The target is a lipocalin/cytosolic fatty-acid binding domain-containing protein from Patellogastropoda.

Target sequence: MAALIGKWKKETTDNLGPLMDKMGISDQAKQMISNSNPTVEISQNGDTWNFITTIGDKNRDIKFKLGEEFENNALNGETVKSVITLEGDSMVEKFDWRGKTVTITRKVVDGKLVSTMSTDGVTAVFTLVRNC

Starting antibody Fv (each chain numbered sequentially; residues not marked VH or VL are the target's): VH: QVQLQQSGAELARPGASVKLSCKASGYTFTRWSLSWVKQRTGQGLEWIGENYPEWGYEYHNEKFRGKATLTADKSSSTAYVQLSSLTSEDSAVYFCARNSSDTALAYWGQGTLVTVSA VL: DVLMTQTPLSLPVSLGDQASISCRSSQSLLGSSGNNLLEWYLQKPGQSPKLLIYKASNRASGVPDRFSGSGSGTDFTLKISRVEAEDLGVYYCFQSLEFPLTFGGGTKLEIK

The two are predicted to dock like this:
Amino acid sequence: MAALIGKWKKETTDNLGPLMDKMGISDQAKQMISNSNPTVEISQNGDTWNFITTIGDKNRDIKFKLGEEFENNALNGETVKSVITLEGDSMVEKFDWRGKTVTITRKVVDGKLVSTMSTDGVTAVFTLVRNC
Amino acid sequence: QVQLQQSGAELARPGASVKLSCKASGYTFTRWSLSWVKQRTGQGLEWIGENYPEWGYEYHNEKFRGKATLTADKSSSTAYVQLSSLTSEDSAVYFCARNSSDTALAYWGQGTLVTVSA
Amino acid sequence: DVLMTQTPLSLPVSLGDQASISCRSSQSLLGSSGNNLLEWYLQKPGQSPKLLIYKASNRASGVPDRFSGSGSGTDFTLKISRVEAEDLGVYYCFQSLEFPLTFGGGTKLEIK
């Protein structure tokens, strides 16, 4: 889990279009999401995790404890209620978005942050590299 | 304390356009979607579409494509619907409504009457 | 589009009666999360609609317990155990699972 700590920036995505179609995301929002270049800073202080996501001039500062429900954002930015747990060497997030279970996994593989997002049998993969 | 205050009644001629507003307060405007709902006099409710202000997108019912355009101004926390090429079929009350995490139309504005007459 | 069919169109009752309103959808409203995305609204005369029930069976805050929702998949029911005068108005079911989001045609509850 300490491997997740640090600053990350998006390198690549795979299968994002089909995932967004499954989620019912509008064409305008799909283009904006696909063209974004977020950075993510992950830190931990005691039992409290902090994810700071920056997209252009926008900044989101999310704090959570494992196993406890907290407010987060769906892919289109809409507020959802999430729970994050540890499953082996992966951090697993789940939330209900408009009746669909969305599952996000985060794991460091070969020095890169690999994040998957899945719903209704469709999976997208986001690969992030160290941003420092 | 979520409040949605809609603009006043509109009287318009056929072929014109009108722009209705919905000013939000009591919550973080960019974190929630706003829907618009149409109700003709003595008739049921129709969902027009939704706007998500953070990303500046709209999604609407195909029935309203080209008729209704949904926008938002983050600095004033105000959502808009513009109705174009007005006909008598557009005479209705138009509501804005905000979602919650559990519900698509949790909080409603008071409605704006639009009357289209020659 | 998901077609939402309400019955009856009009429901005259006496005060204190039980009332029952049916809503049928053209496709299942059960999402992969296990929730039915079916909502009930009441619109009193001259007012905006007000949320009564969400996820088929959960009462919204401030809604009296004489209102109950039930059903799953394509068949849903709203019940009022003892109708009061303030319950007068039009009841709408609404699905929020599939775009475009759609309302039922409405059921007018009338006090005899």

Nothing here was measured: all structures and effects on binding are predictions.

Step 1 changed VH Glu50 to Gly and VL Asn35 to Phe, and predicted affinity decreased sharply. No reliable pose emerged. In the parent, the starting Fv, these residues had made a salt bridge with Arg98 and a hydrogen bond to Asp96, respectively, and neither new residue could supply that chemistry.

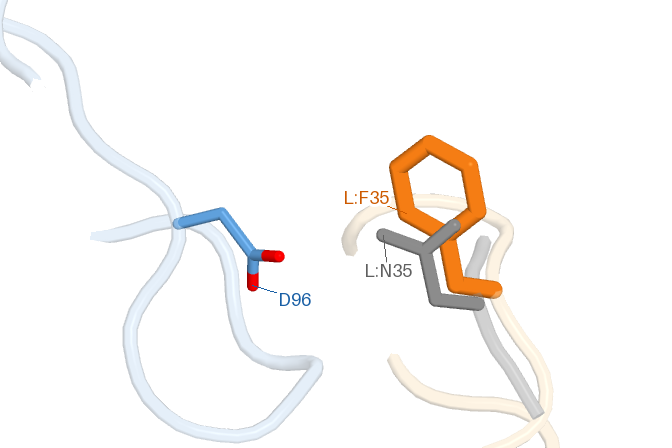
VL Asn35 to Phe near Asp96, with the old side chain gray, the new one orange and target residues blue. In every panel, a dashed line is a polar contact in that particular model; some don't hold up in repeat predictions, and the text doesn't count them.

Step 2, VL Leu97 to Val with VL Phe99 to Tyr, was predicted to weaken binding greatly. The leucine had grazed Arg98 and Gly99, and the phenylalanine had rested against Arg98. The variant could not be placed with confidence, leaving the cost of such modest substitutions unexplained.

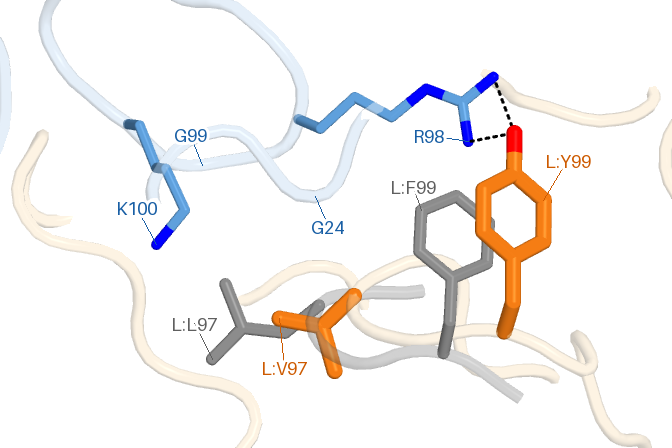
VL Leu97 to Val and VL Phe99 to Tyr, with Gly24, Arg98, Gly99 and Lys100.

In step 3, VL Gly31 to Tyr and VL Leu37 to Thr, computed binding went down. The tyrosine reached Lys100, Thr119 and Asp120, but the shorter threonine lost Arg98. VL Ser32 and VL Ser33 also gave up hydrogen bonds to Gly99, Thr101 and Asp96, suggesting that CDR-L1 fitted less well.

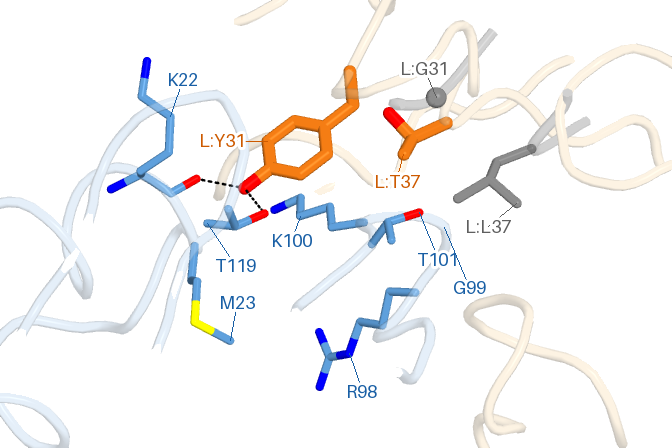
VL Gly31 to Tyr and VL Leu37 to Thr, with Arg98, Gly99, Lys100 and Thr119.

Step 4 paired VL Asn35 to Tyr with VL Leu97 to Trp and was predicted to be strongly deleterious. The pose was again uncertain. Large rings in place of a hydrogen bond to Asp96 and a light touch on Arg98 and Gly99 may have crowded this loop of the target.

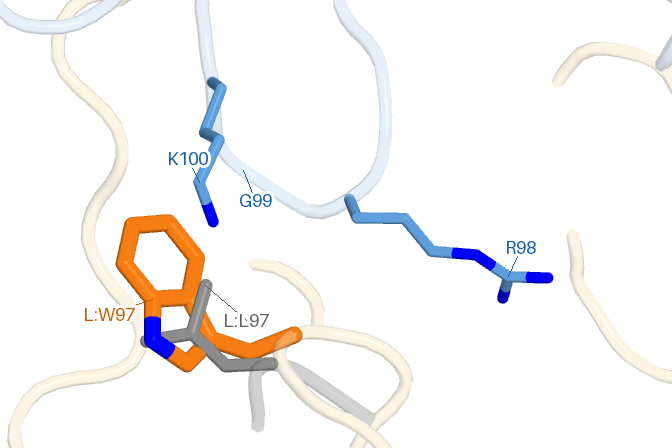
VL Leu97 to Trp beside Arg98, Gly99 and Lys100.

With VL Ser32 to Asn and VL Ser33 to Asn, the step 5 variant was predicted to bind more weakly. The amides kept most of the serines' hydrogen bonds, but one to the Gly99 backbone disappeared, as did that from VL Asn35 to Asp96. Smaller polar groups seemed to fit better.

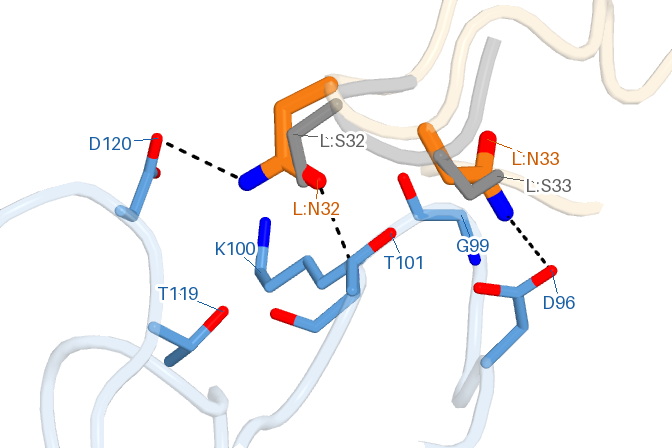
VL Ser32 to Asn and VL Ser33 to Asn, with Asp96, Gly99, Thr101 and Asp120.

Step 6, VH Tyr57 to Ser and VL Phe99 to Ser, was predicted to be neutral. VH Ser57 kept Gln28 but lost Ala29 and the hydrogen bond to Asn76, while VL Ser99 no longer reached Arg98. Neither ring appeared essential.

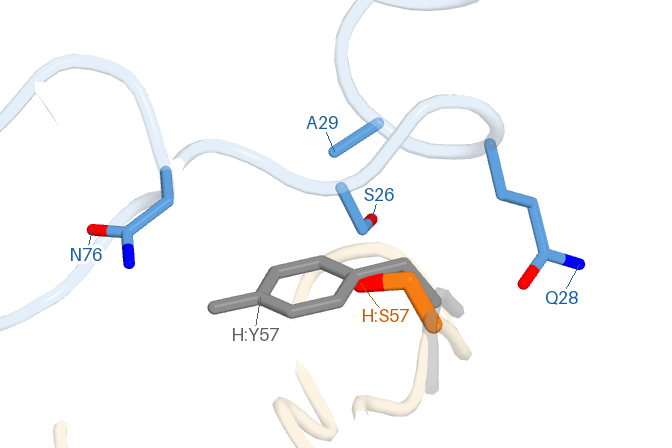
VH Tyr57 to Ser near Ser26, Gln28, Ala29 and Asn76.

Step 7 changed VH Tyr52 to Glu and VH Ser101 to Phe, and predicted affinity increased greatly. The serine, in CDR-H3, had touched only Lys81, whereas the phenylalanine lay across Glu71, Thr79, Val80 and Lys81. VH Glu52 lost the tyrosine's contact with Glu78 and found no stable partner. Covering the target's strands with a hydrophobic ring was the likelier source of the gain, though it was not tested alone. This variant became the parent.

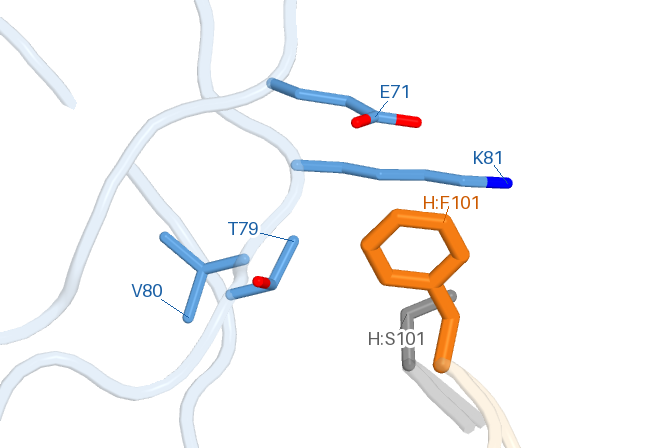
VH Ser101 to Phe against Glu71, Thr79, Val80 and Lys81.

Step 8, VH Arg31 to Gly with VH Tyr59 to Leu, was predicted to strengthen binding. The glycine gave up a salt bridge with Glu71 but added a backbone-to-backbone hydrogen bond with Thr79, against which VH Trp32 now packed. The leucine only brushed Gly24 and Ile25, where the tyrosine had contacted Ile25, Ser26 and Asn76. Less bulk may have let CDR-H1 settle against the strand. Both substitutions were carried forward.

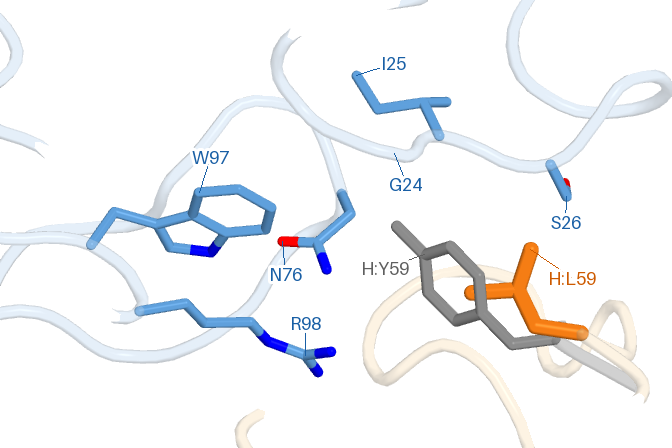
VH Tyr59 to Leu near Gly24, Ile25, Ser26 and Asn76.

After VH Pro53 to Tyr and VL Ser33 to His in step 9, computed binding went down steeply. Neither residue at VH 53 held a lasting contact, though removing proline could have altered CDR-H2. The histidine kept the bonds to Gly99 but not to Asp96, and VL Ser32 lost its bond to Thr101.

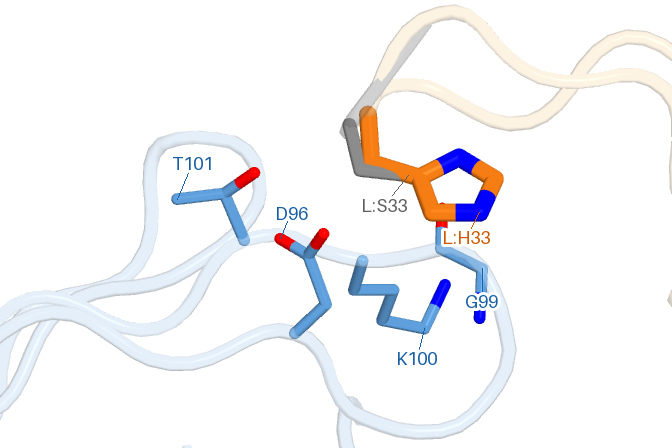
VL Ser33 to His among Asp96, Gly99, Lys100 and Thr101.

Step 10, VH Phe101 to Trp and VL Ser33 to Lys, was predicted to bind far more weakly. Tryptophan covered the same residues as phenylalanine. Lysine formed no salt bridge with Asp96 and lost all the serine's hydrogen bonds, while VL Ser32 let go of Asp120. The contacts thus pointed toward CDR-L1, without clearing the tryptophan.

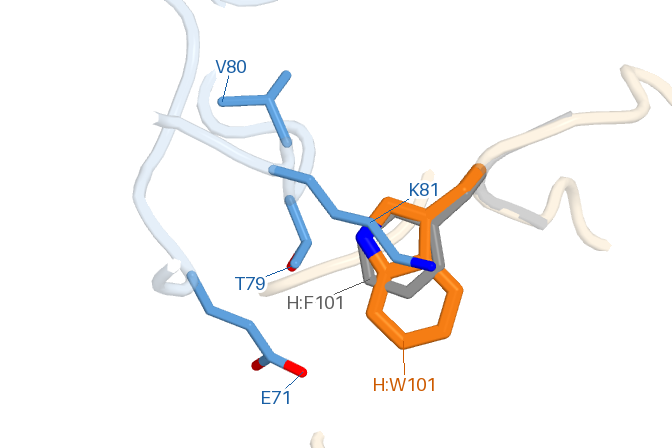
VH Phe101 to Trp against Glu71, Thr79, Val80 and Lys81.

Step 11 changed VL Gly31 to Pro and VL Ser32 to Glu, and predicted affinity decreased. The proline packed against Gly99, but the serine's hydrogen bonds to Gly99, Thr101 and Asp120 were gone. The glutamate sat close to Asp120, a probable source of repulsion, and VL Ser33 lost Asp96.

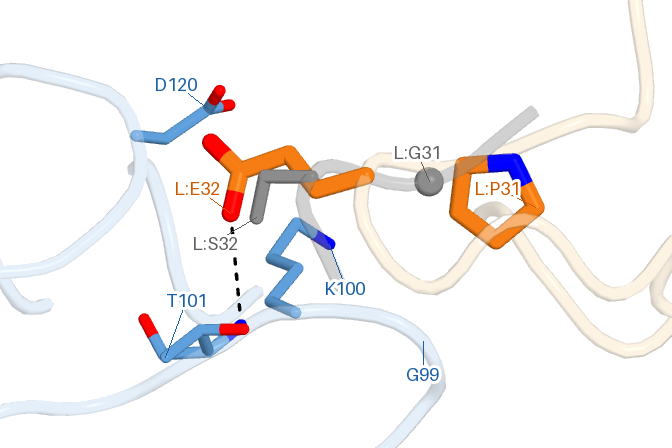
VL Gly31 to Pro and VL Ser32 to Glu, with Gly99, Thr101 and Asp120.

VH Trp55 to Phe and VL Gly31 to Asp, in step 12, were predicted to be strongly deleterious together. The smaller ring kept Lys58 and reached Gly77 but lost Met32 and Asn76. The aspartate contacted Gly99, while the adjacent serines lost bonds to Gly99 and Asp96. As in steps 3 and 11, replacing this glycine coincided with a disturbed CDR-L1.

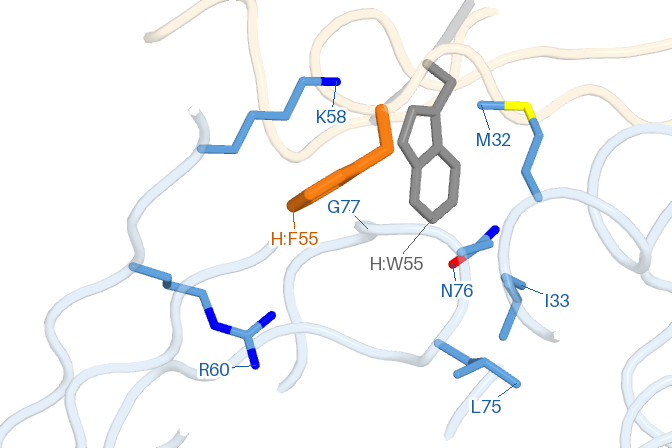
VH Trp55 to Phe near Met32, Lys58, Asn76 and Gly77.

Step 13, VH Gly31 to Ser and VH Leu59 to Tyr, was predicted to weaken binding. The serine preserved the backbone bonds to Thr79, and the tyrosine added a hydrogen bond to Gly24 and packing with Ser26. The contacts did not explain the decline.

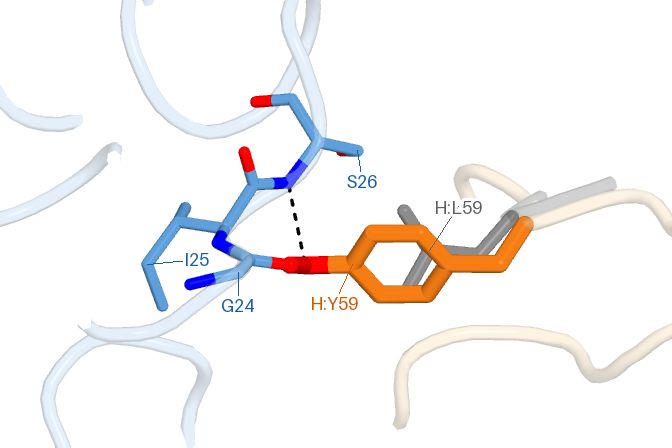
VH Leu59 to Tyr beside Gly24, Ile25 and Ser26.

In step 14, VH Tyr57 to Leu and VH Phe101 to Leu left computed binding about level. VH Leu57 left Gln28, kept Ala29 and reached Met32, Ile33 and Asn76. VH Leu101 lost Glu71 but still covered Thr79, Val80 and Lys81, suggesting that aliphatic bulk could stand in for a ring.

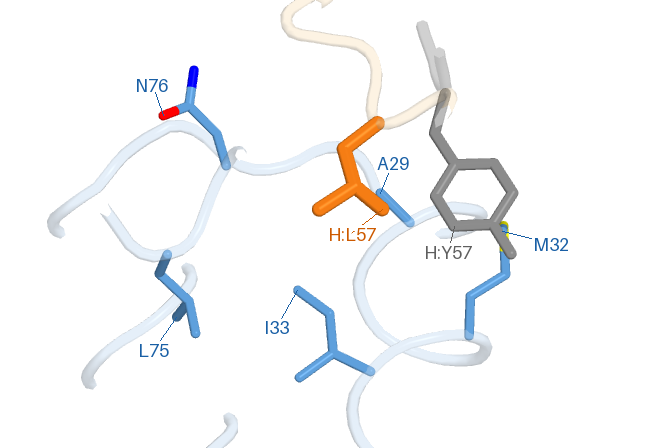
VH Tyr57 to Leu, with the parent laid onto the new pose, near Ala29, Met32, Ile33 and Asn76.

Step 15 combined VH Gly31 to Ser with VH Phe101 to Tyr and was predicted to be neutral. The bonds to Thr79 persisted, and the tyrosine added a hydrogen bond to Glu71 to the ring's packing. Asp96 gained VL Asn35 and VL Lys55 as partners. The serine's tolerance here hinted that VH Tyr59 had been the liability in step 13.

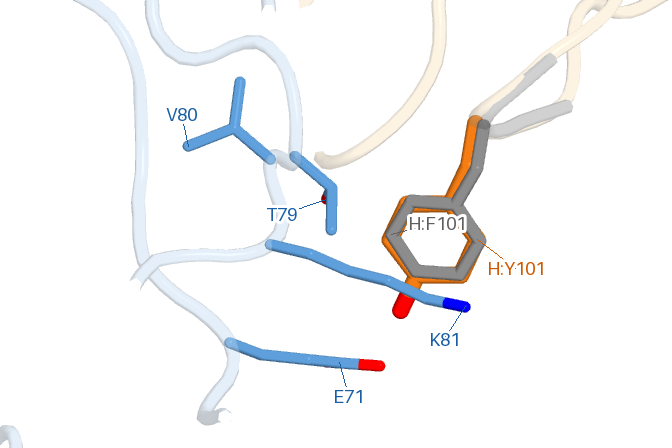
VH Phe101 to Tyr against Glu71, Thr79, Val80 and Lys81.

With VH Glu54 to Tyr and VL Phe99 to Lys in step 16, predicted affinity increased. The tyrosine traded a salt bridge with Arg60 for packing and a backbone hydrogen bond at Asp57, keeping Lys58. The lysine hydrogen-bonded to the backbone of Gly24, which the phenylalanine had only leaned on. These gains apparently outweighed its nearness to the like-charged Arg98 and the loss of VL Ser33's bond to Asp96. The pair entered the parent.

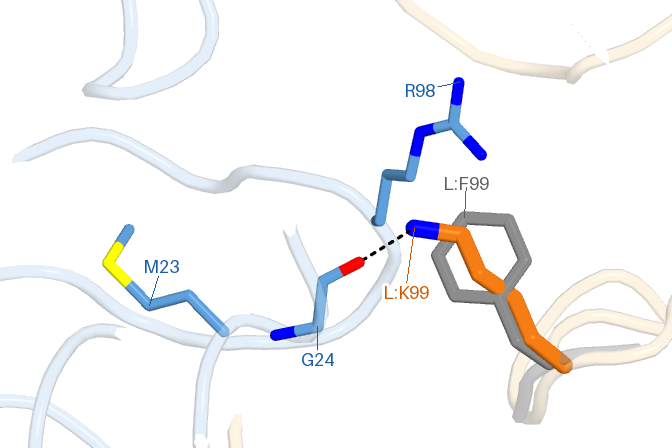
VL Phe99 to Lys near Met23, Gly24 and Arg98.

Step 17, VH Thr30 to Glu and VH Glu50 to Asp, was predicted to weaken binding greatly. VH Glu30 gained a salt bridge with Lys58, but the shorter aspartate lost the one with Arg98, and VH Tyr54 shifted off Asp57. Together with step 1, this suggested that VH 50 needed both charge and reach.

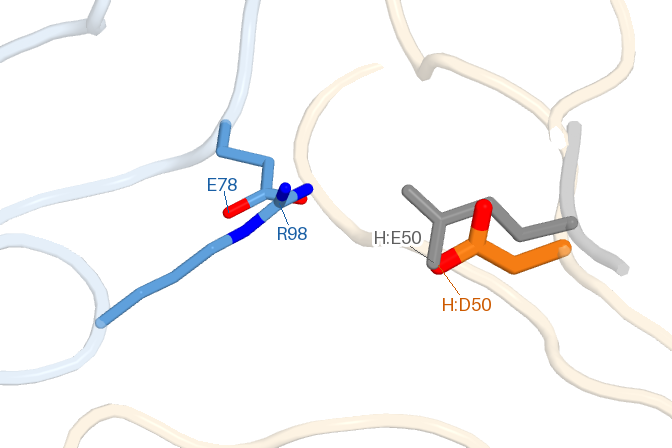
VH Glu50 to Asp near Glu78 and Arg98.

The best design was that of step 16, carrying VH Gly31, Glu52, Tyr54, Leu59 and Phe101 with VL Lys99. It had a confidently modelled interface, in which VH Glu52 now hydrogen-bonded to Ser26, and was predicted to bind far more tightly than the starting Fv.

Final sequence: VH: QVQLQQSGAELARPGASVKLSCKASGYTFTGWSLSWVKQRTGQGLEWIGENEPYWGYELHNEKFRGKATLTADKSSSTAYVQLSSLTSEDSAVYFCARNSFDTALAYWGQGTLVTVSA VL: DVLMTQTPLSLPVSLGDQASISCRSSQSLLGSSGNNLLEWYLQKPGQSPKLLIYKASNRASGVPDRFSGSGSGTDFTLKISRVEAEDLGVYYCFQSLEKPLTFGGGTKLEIK

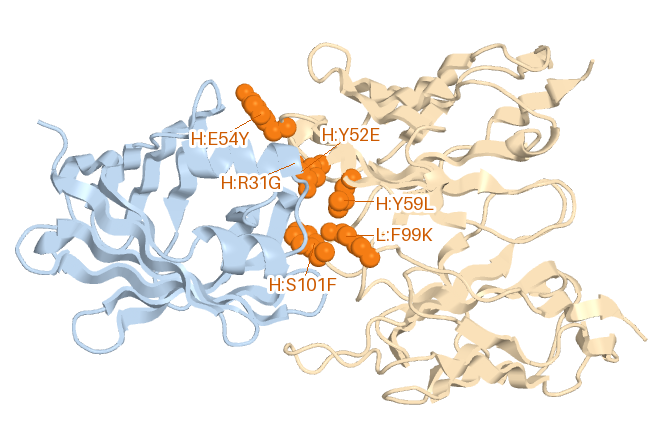
The final complex, with the target pale blue, the binder pale orange and side chains differing from the start as orange spheres.

All substitutions came in pairs, so preferences at single positions remained inferences. The predictions favored a sizeable hydrophobic side chain at VH 101 over Thr79, Val80 and Lys81, a small residue at VH 31 bonding to Thr79 through its backbone, and glutamate at VH 50 to reach Arg98. In CDR-H2 they favored tyrosine at VH 54 against Asp57 and Lys58, tryptophan at VH 55 against Met32, and leucine over tyrosine at VH 59, while VH 57 was permissive. In VL they favored the compact Gly31, Ser32 and Ser33 along the target's Gly99, Thr101 and Asp120, with leucine at VL 37 against Arg98 and lysine at VL 99 bonding to Gly24. They argued against larger or charged residues in that CDR-L1 stretch, rings at VL 35, replacing VL Leu97 or VH Pro53, and shortening VH Glu50.